# Mutating a minibinder against an S-layer homology domain protein

The target is an S-layer homology domain-containing protein from Bacillales.

Target sequence: MQLIKGYDDGTFKSDQTITREEMVVILSRIVNLNDLAKDTTRGNFNDLNGSYAASKIKAEAQAGIVSGKGDGKFEPKSNATRAEALQIILNVLELNPQLKKLLDSLS

Starting binder sequence: SEEELEKLEEELKEEGKPSKEEIEKAEREAEEDMKDPEFQETLKKSKKSKIIILKAALALYKEAIKIIPKDKRFISFIKNMALDLIAMIKKKNQ

In silico complex, binder last:
Amino acid sequence: MQLIKGYDDGTFKSDQTITREEMVVILSRIVNLNDLAKDTTRGNFNDLNGSYAASKIKAEAQAGIVSGKGDGKFEPKSNATRAEALQIILNVLELNPQLKKLLDSLS
Amino acid sequence: SEEELEKLEEELKEEGKPSKEEIEKAEREAEEDMKDPEFQETLKKSKKSKIIILKAALALYKEAIKIIPKDKRFISFIKNMALDLIAMIKKKNQ
């Protein structure tokens, strides 16, 4: 397990980080979940007690936007890694027609 | 292509020119991510070019600024991912 993302390496500024639950909440404002197919067998994590985003975590896991960490865990208070962010971008690209329209506008 | 990358860099700059510190951080992180098996496996499984992934990251960045302009942590996070991808593309072309 890497140390918390370089925060102690003395670089010119502590890197801003975002927790997994914070990312989920923000994504719920960007991506319209109502238009996505739902897999109700997903999102039944055993560690969401104390997360203010529990219902959104469940919904985004059911939509295929986010994934758990294994053993029924989501780890809502953990910082999102760059590999996790990459995976989320790829999931949103595959699942969200609105984002595909925005991609075309960038040309 | 180099033309697409230049267009995407210009789009990023229009939303907020990255600082020297942001660029240097992204360059270090791109070196790490090029060696990170999880990151590289995610890229490989996607079967998408880094340019397409960069376009997606920029679309998310622009949407985040529009919808949640006060959430500086997410905006900085996604901006950093876009810069990371730009740095990776440039290193591959060397």

All structures and binding effects here are computed predictions, not measurements.

## The target's hydrophobic helices and their polar edges

In the starting binder, I53 rests on target L86 and L90, and I67 on target R29. Do I to E at position 53 and I to M at position 67 reduce affinity?

Yes, predicted affinity drops sharply, and the starting design remains the current lead. The variant has no reliable modeled placement on the target. A charge against two leucines is a likely cause, though this step cannot separate the mutations.

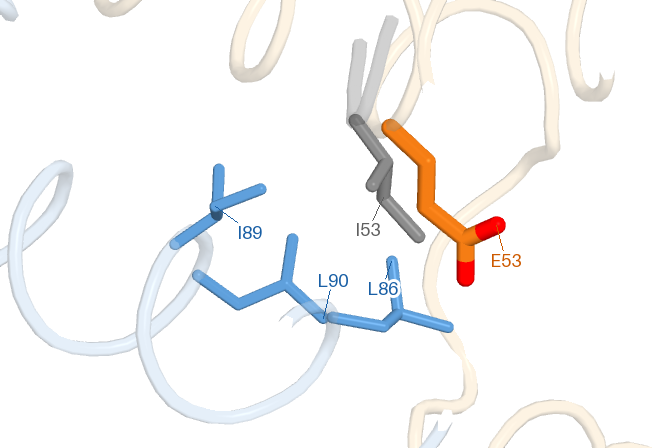
I to E at position 53, with the old side chain gray, the new one orange and target L86, I89 and L90 blue. The close-ups each come from a single predicted structure, whose polar contacts are dashed; only those that persist from model to model count as bonds in the text.

Binder E38 touches target A83, and binder A56 touches target L93. With E to D at position 38 and A to S at position 56, is the variant at least as good as the current lead?

Yes, it is predicted to match it, but a tie is not carried forward. The shorter D38 only grazes target A83, while S56 still meets target L93, probably because serine is nearly as small as alanine.

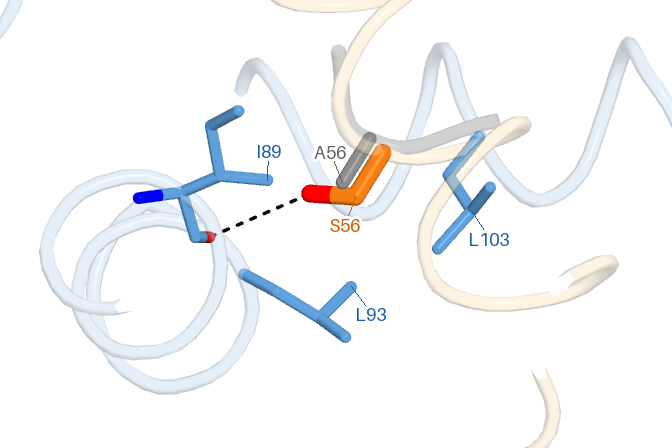
A to S at position 56, near target I89, L93 and L103.

Binder E11 only brushes target L106, while binder L43 sits against target L86. Do E to D at position 11 and L to H at position 43 help or hurt?

They hurt predicted binding badly and are discarded. D11 has no stable contact, H43 scarcely reaches target L86, and binder K55 and I78 lose target L103 and I89. A polar ring probably replaces leucine poorly, though neither mutation is isolated here.

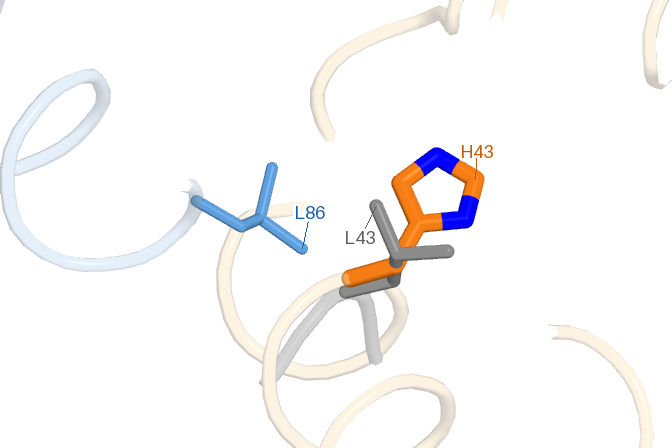
L to H at position 43, beside target L86.

Binder K25 has no steady partner, while binder R73 forms a salt bridge with target E22 and a hydrogen bond to the target's T17 backbone. Is binding better after K to E at position 25 and R to K at position 73?

No, predicted binding is about the same, so neither stays. E25 skims target S14 and D15. K73 loses the hydrogen bond but keeps the salt bridge, suggesting that a positive charge is enough here.

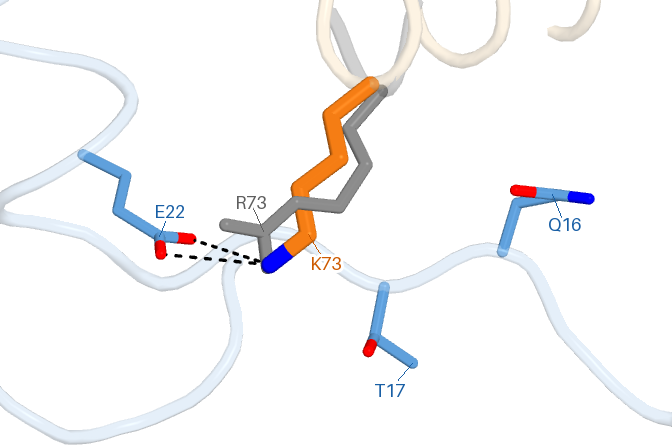
R to K at position 73, near target Q16, T17 and E22.

Does A to G at position 56, removing the binder methyl group that touches target L93, weaken binding?

No, computed affinity holds steady, and the current lead stands. G56 lightly touches target I89, L93 and L103. Binder K48 loses target L93, but new contacts, including binder A59 with target L102, may compensate.

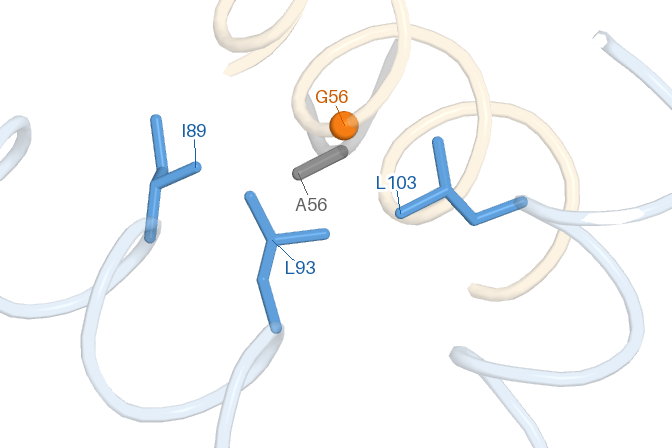
A to G at position 56, near target I89, L93 and L103.

## Around target R82, A83 and L86

Binder E32 forms a salt bridge with target R82, and binder E38 lies on target A83. Does a variant with E to R at position 32 and E to L at position 38 measure up to the current lead?

Yes, it draws level in the prediction, without replacing it. The salt bridge disappears and L38 hardly meets target A83. Target R82 still has binder E29 and D33 among its partners and gains a hydrogen bond from binder N80, which may cushion the loss.

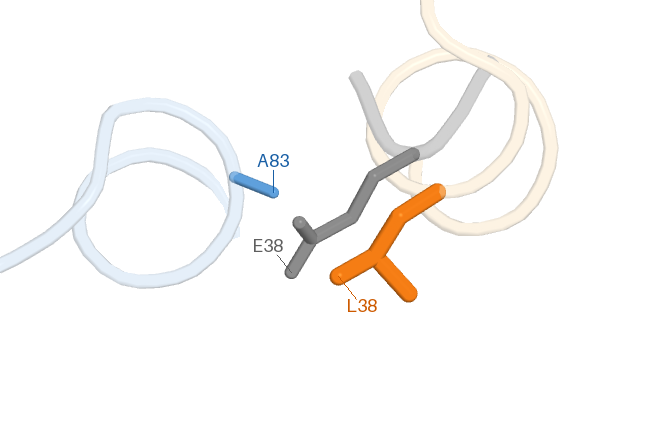
E to L at position 38, beside target A83.

Binder M81 leans on target R82. Does M to L at position 81 help or hurt?

Neither, according to the model, so methionine stays. The leucine contacts target A85 and I89 instead, apparently trading one patch of packing for another of similar value.

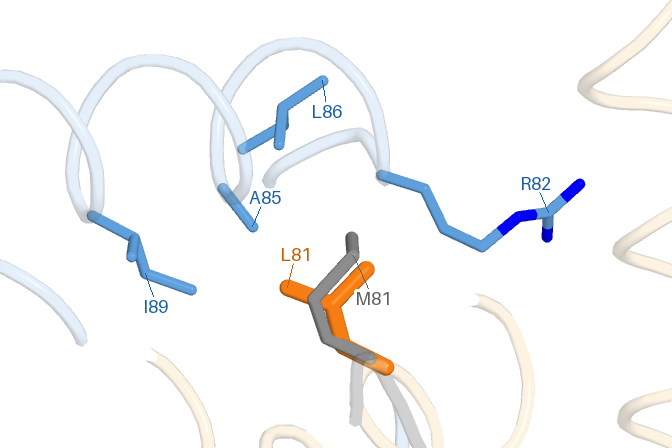
M to L at position 81, near target R82, A85, L86 and I89.

Binder I53 contacts target L86 and L90, and binder K55 contacts target L103. Is binding better after I to K at position 53 and K to H at position 55?

No, it is predicted to be worse, and both are dropped. H55 reaches target L103 and L106, but K53 keeps only target L90, and binder K48 loses its salt bridge to target E94. Charge at position 53 is again the likely, though unproven, cause.

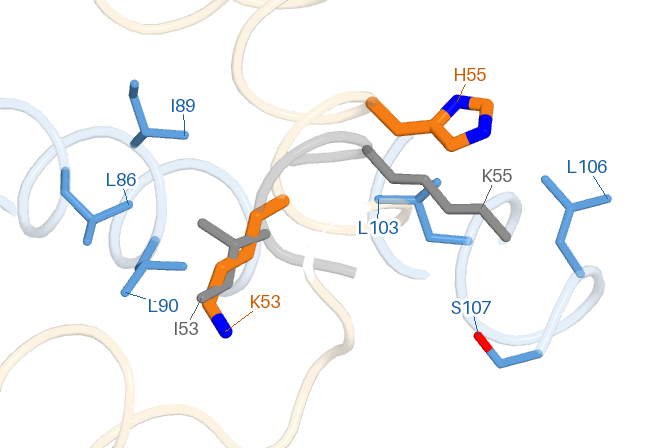
I to K at position 53 and K to H at position 55, near target L86, L90, L103 and L106.

Binder K25 makes no lasting contact, and binder E38 touches target A83. Do K to T at position 25 and E to V at position 38 lower affinity?

No, modeled affinity seems steady, and the current lead is unchanged. T25 remains unengaged and V38 sits on target A83, a small contact that seems indifferent to charge.

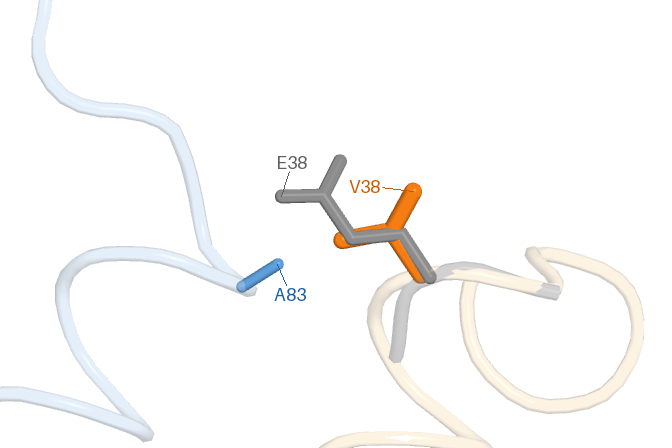
E to V at position 38, beside target A83.

Binder T42 lies against target L86 and Q87, while binder K25 lacks a regular partner. With K to E at position 25 and T to I at position 42, does the variant keep up with the current lead?

Yes, the prediction is a tie, so neither is adopted. E25 reaches target K13, and I42 adds target A83 to the threonine's contacts. The extra contacts bring no clear benefit.

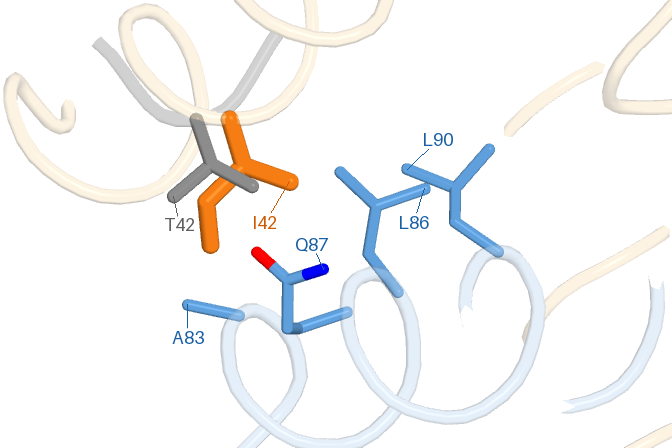
T to I at position 42, near target A83, L86, Q87 and L90.

## Target I26 and R29, and the patch around A85 and L86

Binder D71 sits in a loop against target I26. Does D to E at position 71 help or hurt?

It helps predicted binding, and this variant becomes the current lead. E71 keeps target I26 and adds a salt bridge to target R29, probably because one more methylene brings the carboxylate within reach. Elsewhere, binder F74 gains target M23 and binder I78 loses target I89.

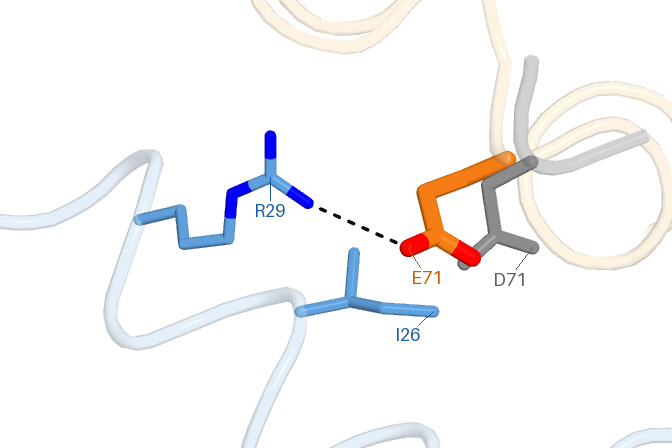
D to E at position 71, beside target I26 and R29.

Is binding better after L to G at position 43, which removes a binder side chain resting on target L86?

No, it is predicted to be far worse, and leucine stays. The model finds no trustworthy bound arrangement. This single mutation shows that the position matters, probably because glycine both removes hydrophobic packing and loosens the helix.

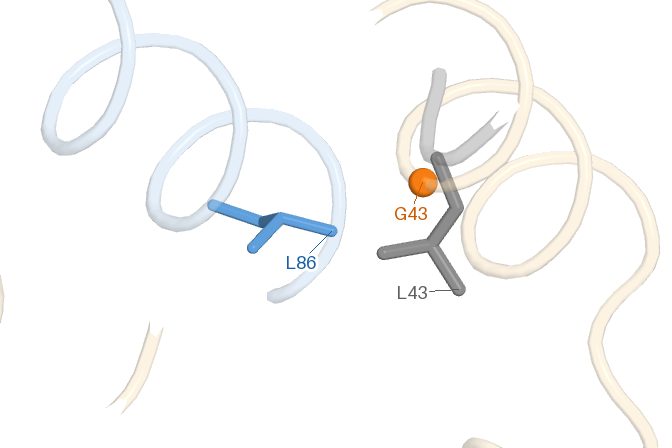
L to G at position 43, beside target L86.

Binder I68 now touches target R29 and I30, and binder F77 covers target I18, M23 and A85. Do I to V at position 68 and F to M at position 77 reduce affinity?

No, predicted affinity rises, and both join E71 in the current lead. V68 adds target I26, while M77 keeps target M23 and A85 but loses I18. Binder A57 and I78 gain target I89, and binder M81 gains target A85. Slimmer side chains may let the helices settle closer, but neither mutation can be credited alone.

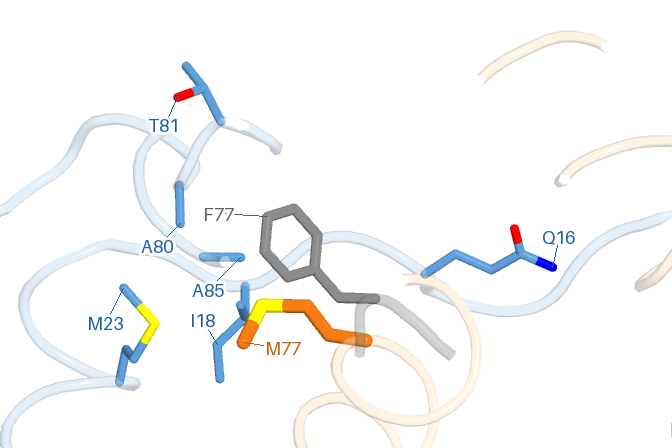
F to M at position 77, near target I18, M23 and A85.

Binder T42 still meets target L86 and Q87. Is a variant with T to V at position 42 at least as good as the current lead?

Yes, it is computed to be about equal, and threonine stays. The similarly shaped valine keeps both contacts, so the hydroxyl seems dispensable.

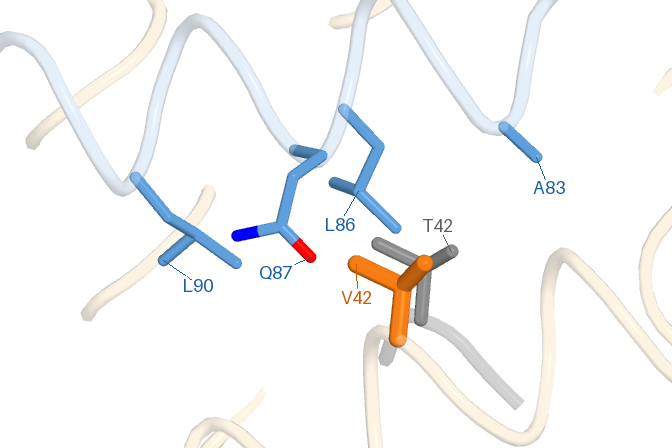
T to V at position 42, near target A83, L86, Q87 and L90.

## The binder's fourth helix and the acids around target R82

Binder E63 now only grazes target I30, Q98 and L102. Does E to N at position 63 help or hurt?

Neither, in the prediction, and the mutation is set aside. N63 has no stable target contact, but there was apparently little to lose.

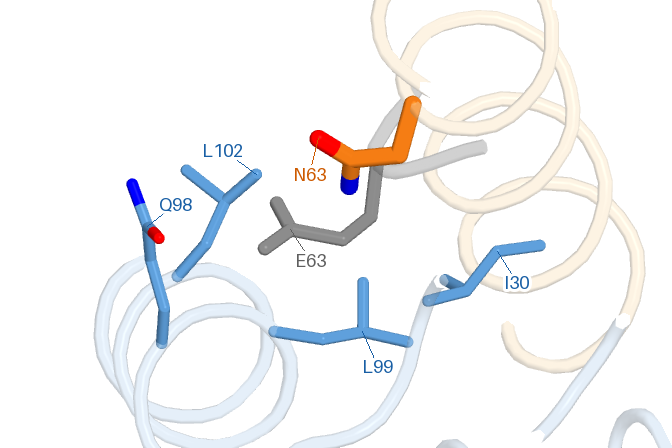
E to N at position 63, near target I30, Q98, L99 and L102.

Binder E29 lies against target R82 in a salt bridge, and binder T42 touches target L86 and Q87. Is binding better after E to N at position 29 and T to V at position 42?

No, modeled binding is essentially unchanged, so the current lead stands. V42 keeps its neighbors, though binder M81 loses target A85. N29 still touches target R82 and forms a hydrogen bond that may partly replace the salt bridge.

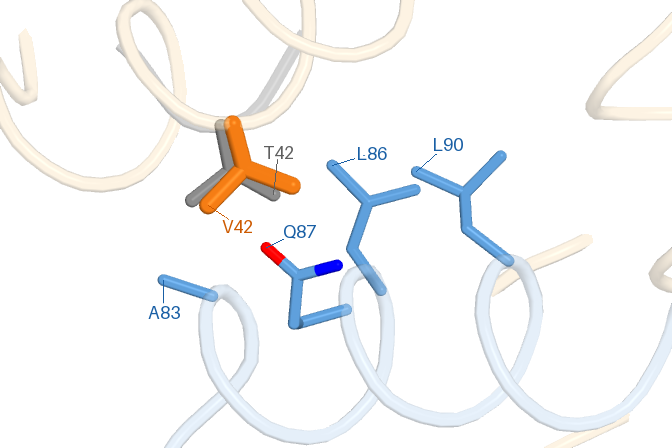
T to V at position 42 in the double mutant, near target A83, L86, Q87 and L90.

Binder I53 rests on target L90, and binder A57 on target I89. Do I to R at position 53 and A to Q at position 57 cost affinity?

Yes, predicted affinity falls steeply, and both are rejected. The new residues keep those partners, but binder E32 loses its salt bridge to target R82 and binder V68 loses target I26. Long polar side chains probably suit this hydrophobic surface poorly and shift the binder, with either or both responsible.

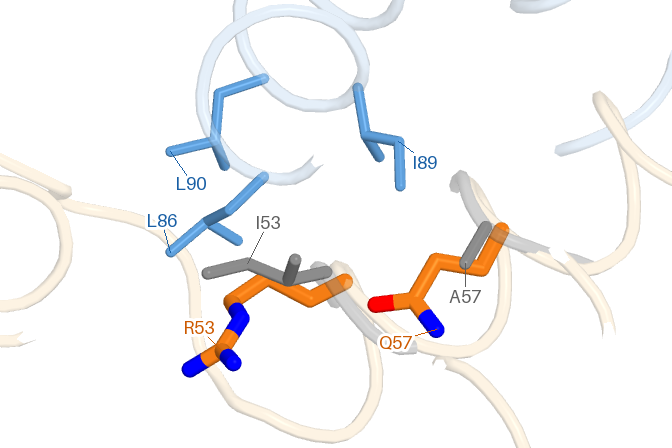
I to R at position 53 and A to Q at position 57, near target L86, I89 and L90.

Binder L60 now contacts target I30 and L99. Does a variant with L to F at position 60 hold its own against the current lead?

Yes, it is predicted to match it, so leucine stays. The ring keeps both contacts and adds target L27, I89 and V92. It evidently fits, but the contacts do not explain why wider coverage brings no clear gain.

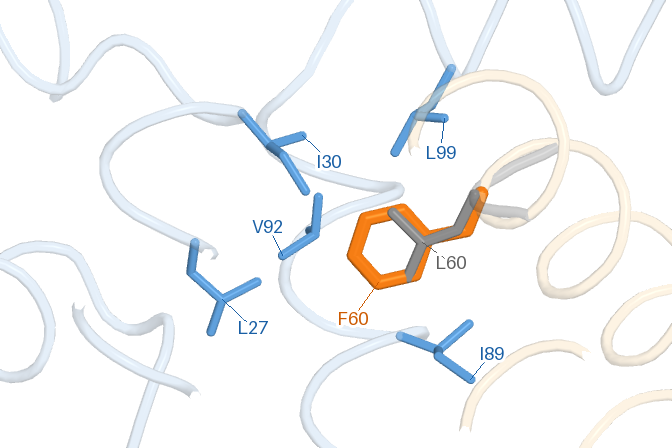
L to F at position 60, among target L27, I30, I89, V92 and L99.

Binder L58 just brushes target L106, and binder L60 touches target I30 and L99. Do L to I at position 58 and L to F at position 60 help or hurt?

They help predicted binding, and both enter the current lead. I58 settles against target L106, and F60 meets target I30, I89, V92 and L99. Binder A59 and I67 gain target L103 and I30, while binder K48 and A57 lose target L93 and I89. Since F60 alone is neutral, the gain seems to need I58, either by itself or together with the ring.

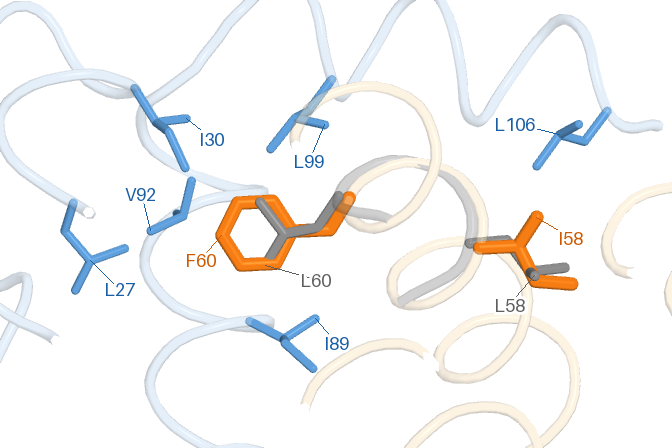
L to I at position 58 and L to F at position 60, near target I30, I89, V92, L99 and L106.

## The whole interface

Which design comes out best?

The variant from that last step does, with far better predicted binding than the start and a confidently modeled interface. It carries L to I at position 58, L to F at position 60, I to V at position 68, D to E at position 71 and F to M at position 77.

Final binder sequence: SEEELEKLEEELKEEGKPSKEEIEKAEREAEEDMKDPEFQETLKKSKKSKIIILKAAIAFYKEAIKIVPKEKRFISMIKNMALDLIAMIKKKNQ

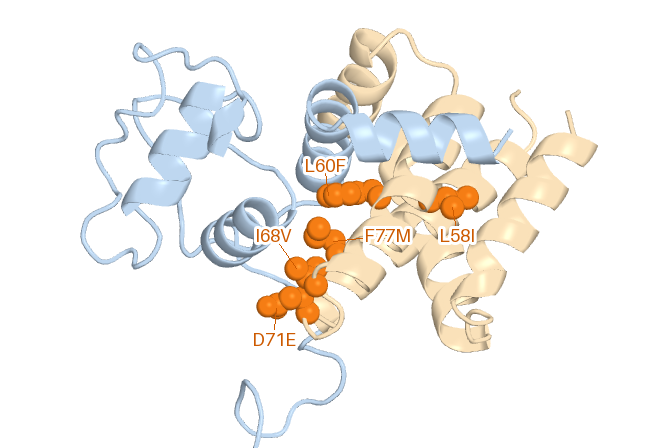
The final complex, with the target pale blue, the binder pale orange and the mutated side chains as orange spheres.

What does this target want from a binder?

The predictions favor nonpolar side chains against its hydrophobic helices, notably binder L43 on target L86 and binder I53 on target L90. They also favor two binder pairs: I58 with F60, reaching target L106 and the patch around I30 and I89, and V68 with M77, covering target M23, I26 and A85.

Around that core, they favor a glutamate at position 71, long enough to reach target R29. The best design also keeps a positive residue at position 73 for target E22 and several acids around target R82, although E29 or E32 can each be replaced at little predicted cost. Binder positions 25, 38, 42, 56, 63 and 81 tolerate the substitutions tried.

The predictions argue against glycine, and probably histidine, at position 43. Every variant with a charge at position 53 also fares worse, though each carries a second mutation, and glutamine at position 57 shares that suspicion. Extra contacts alone do not reliably improve predicted binding, so the side chain's chemistry and reach should match the surface it faces.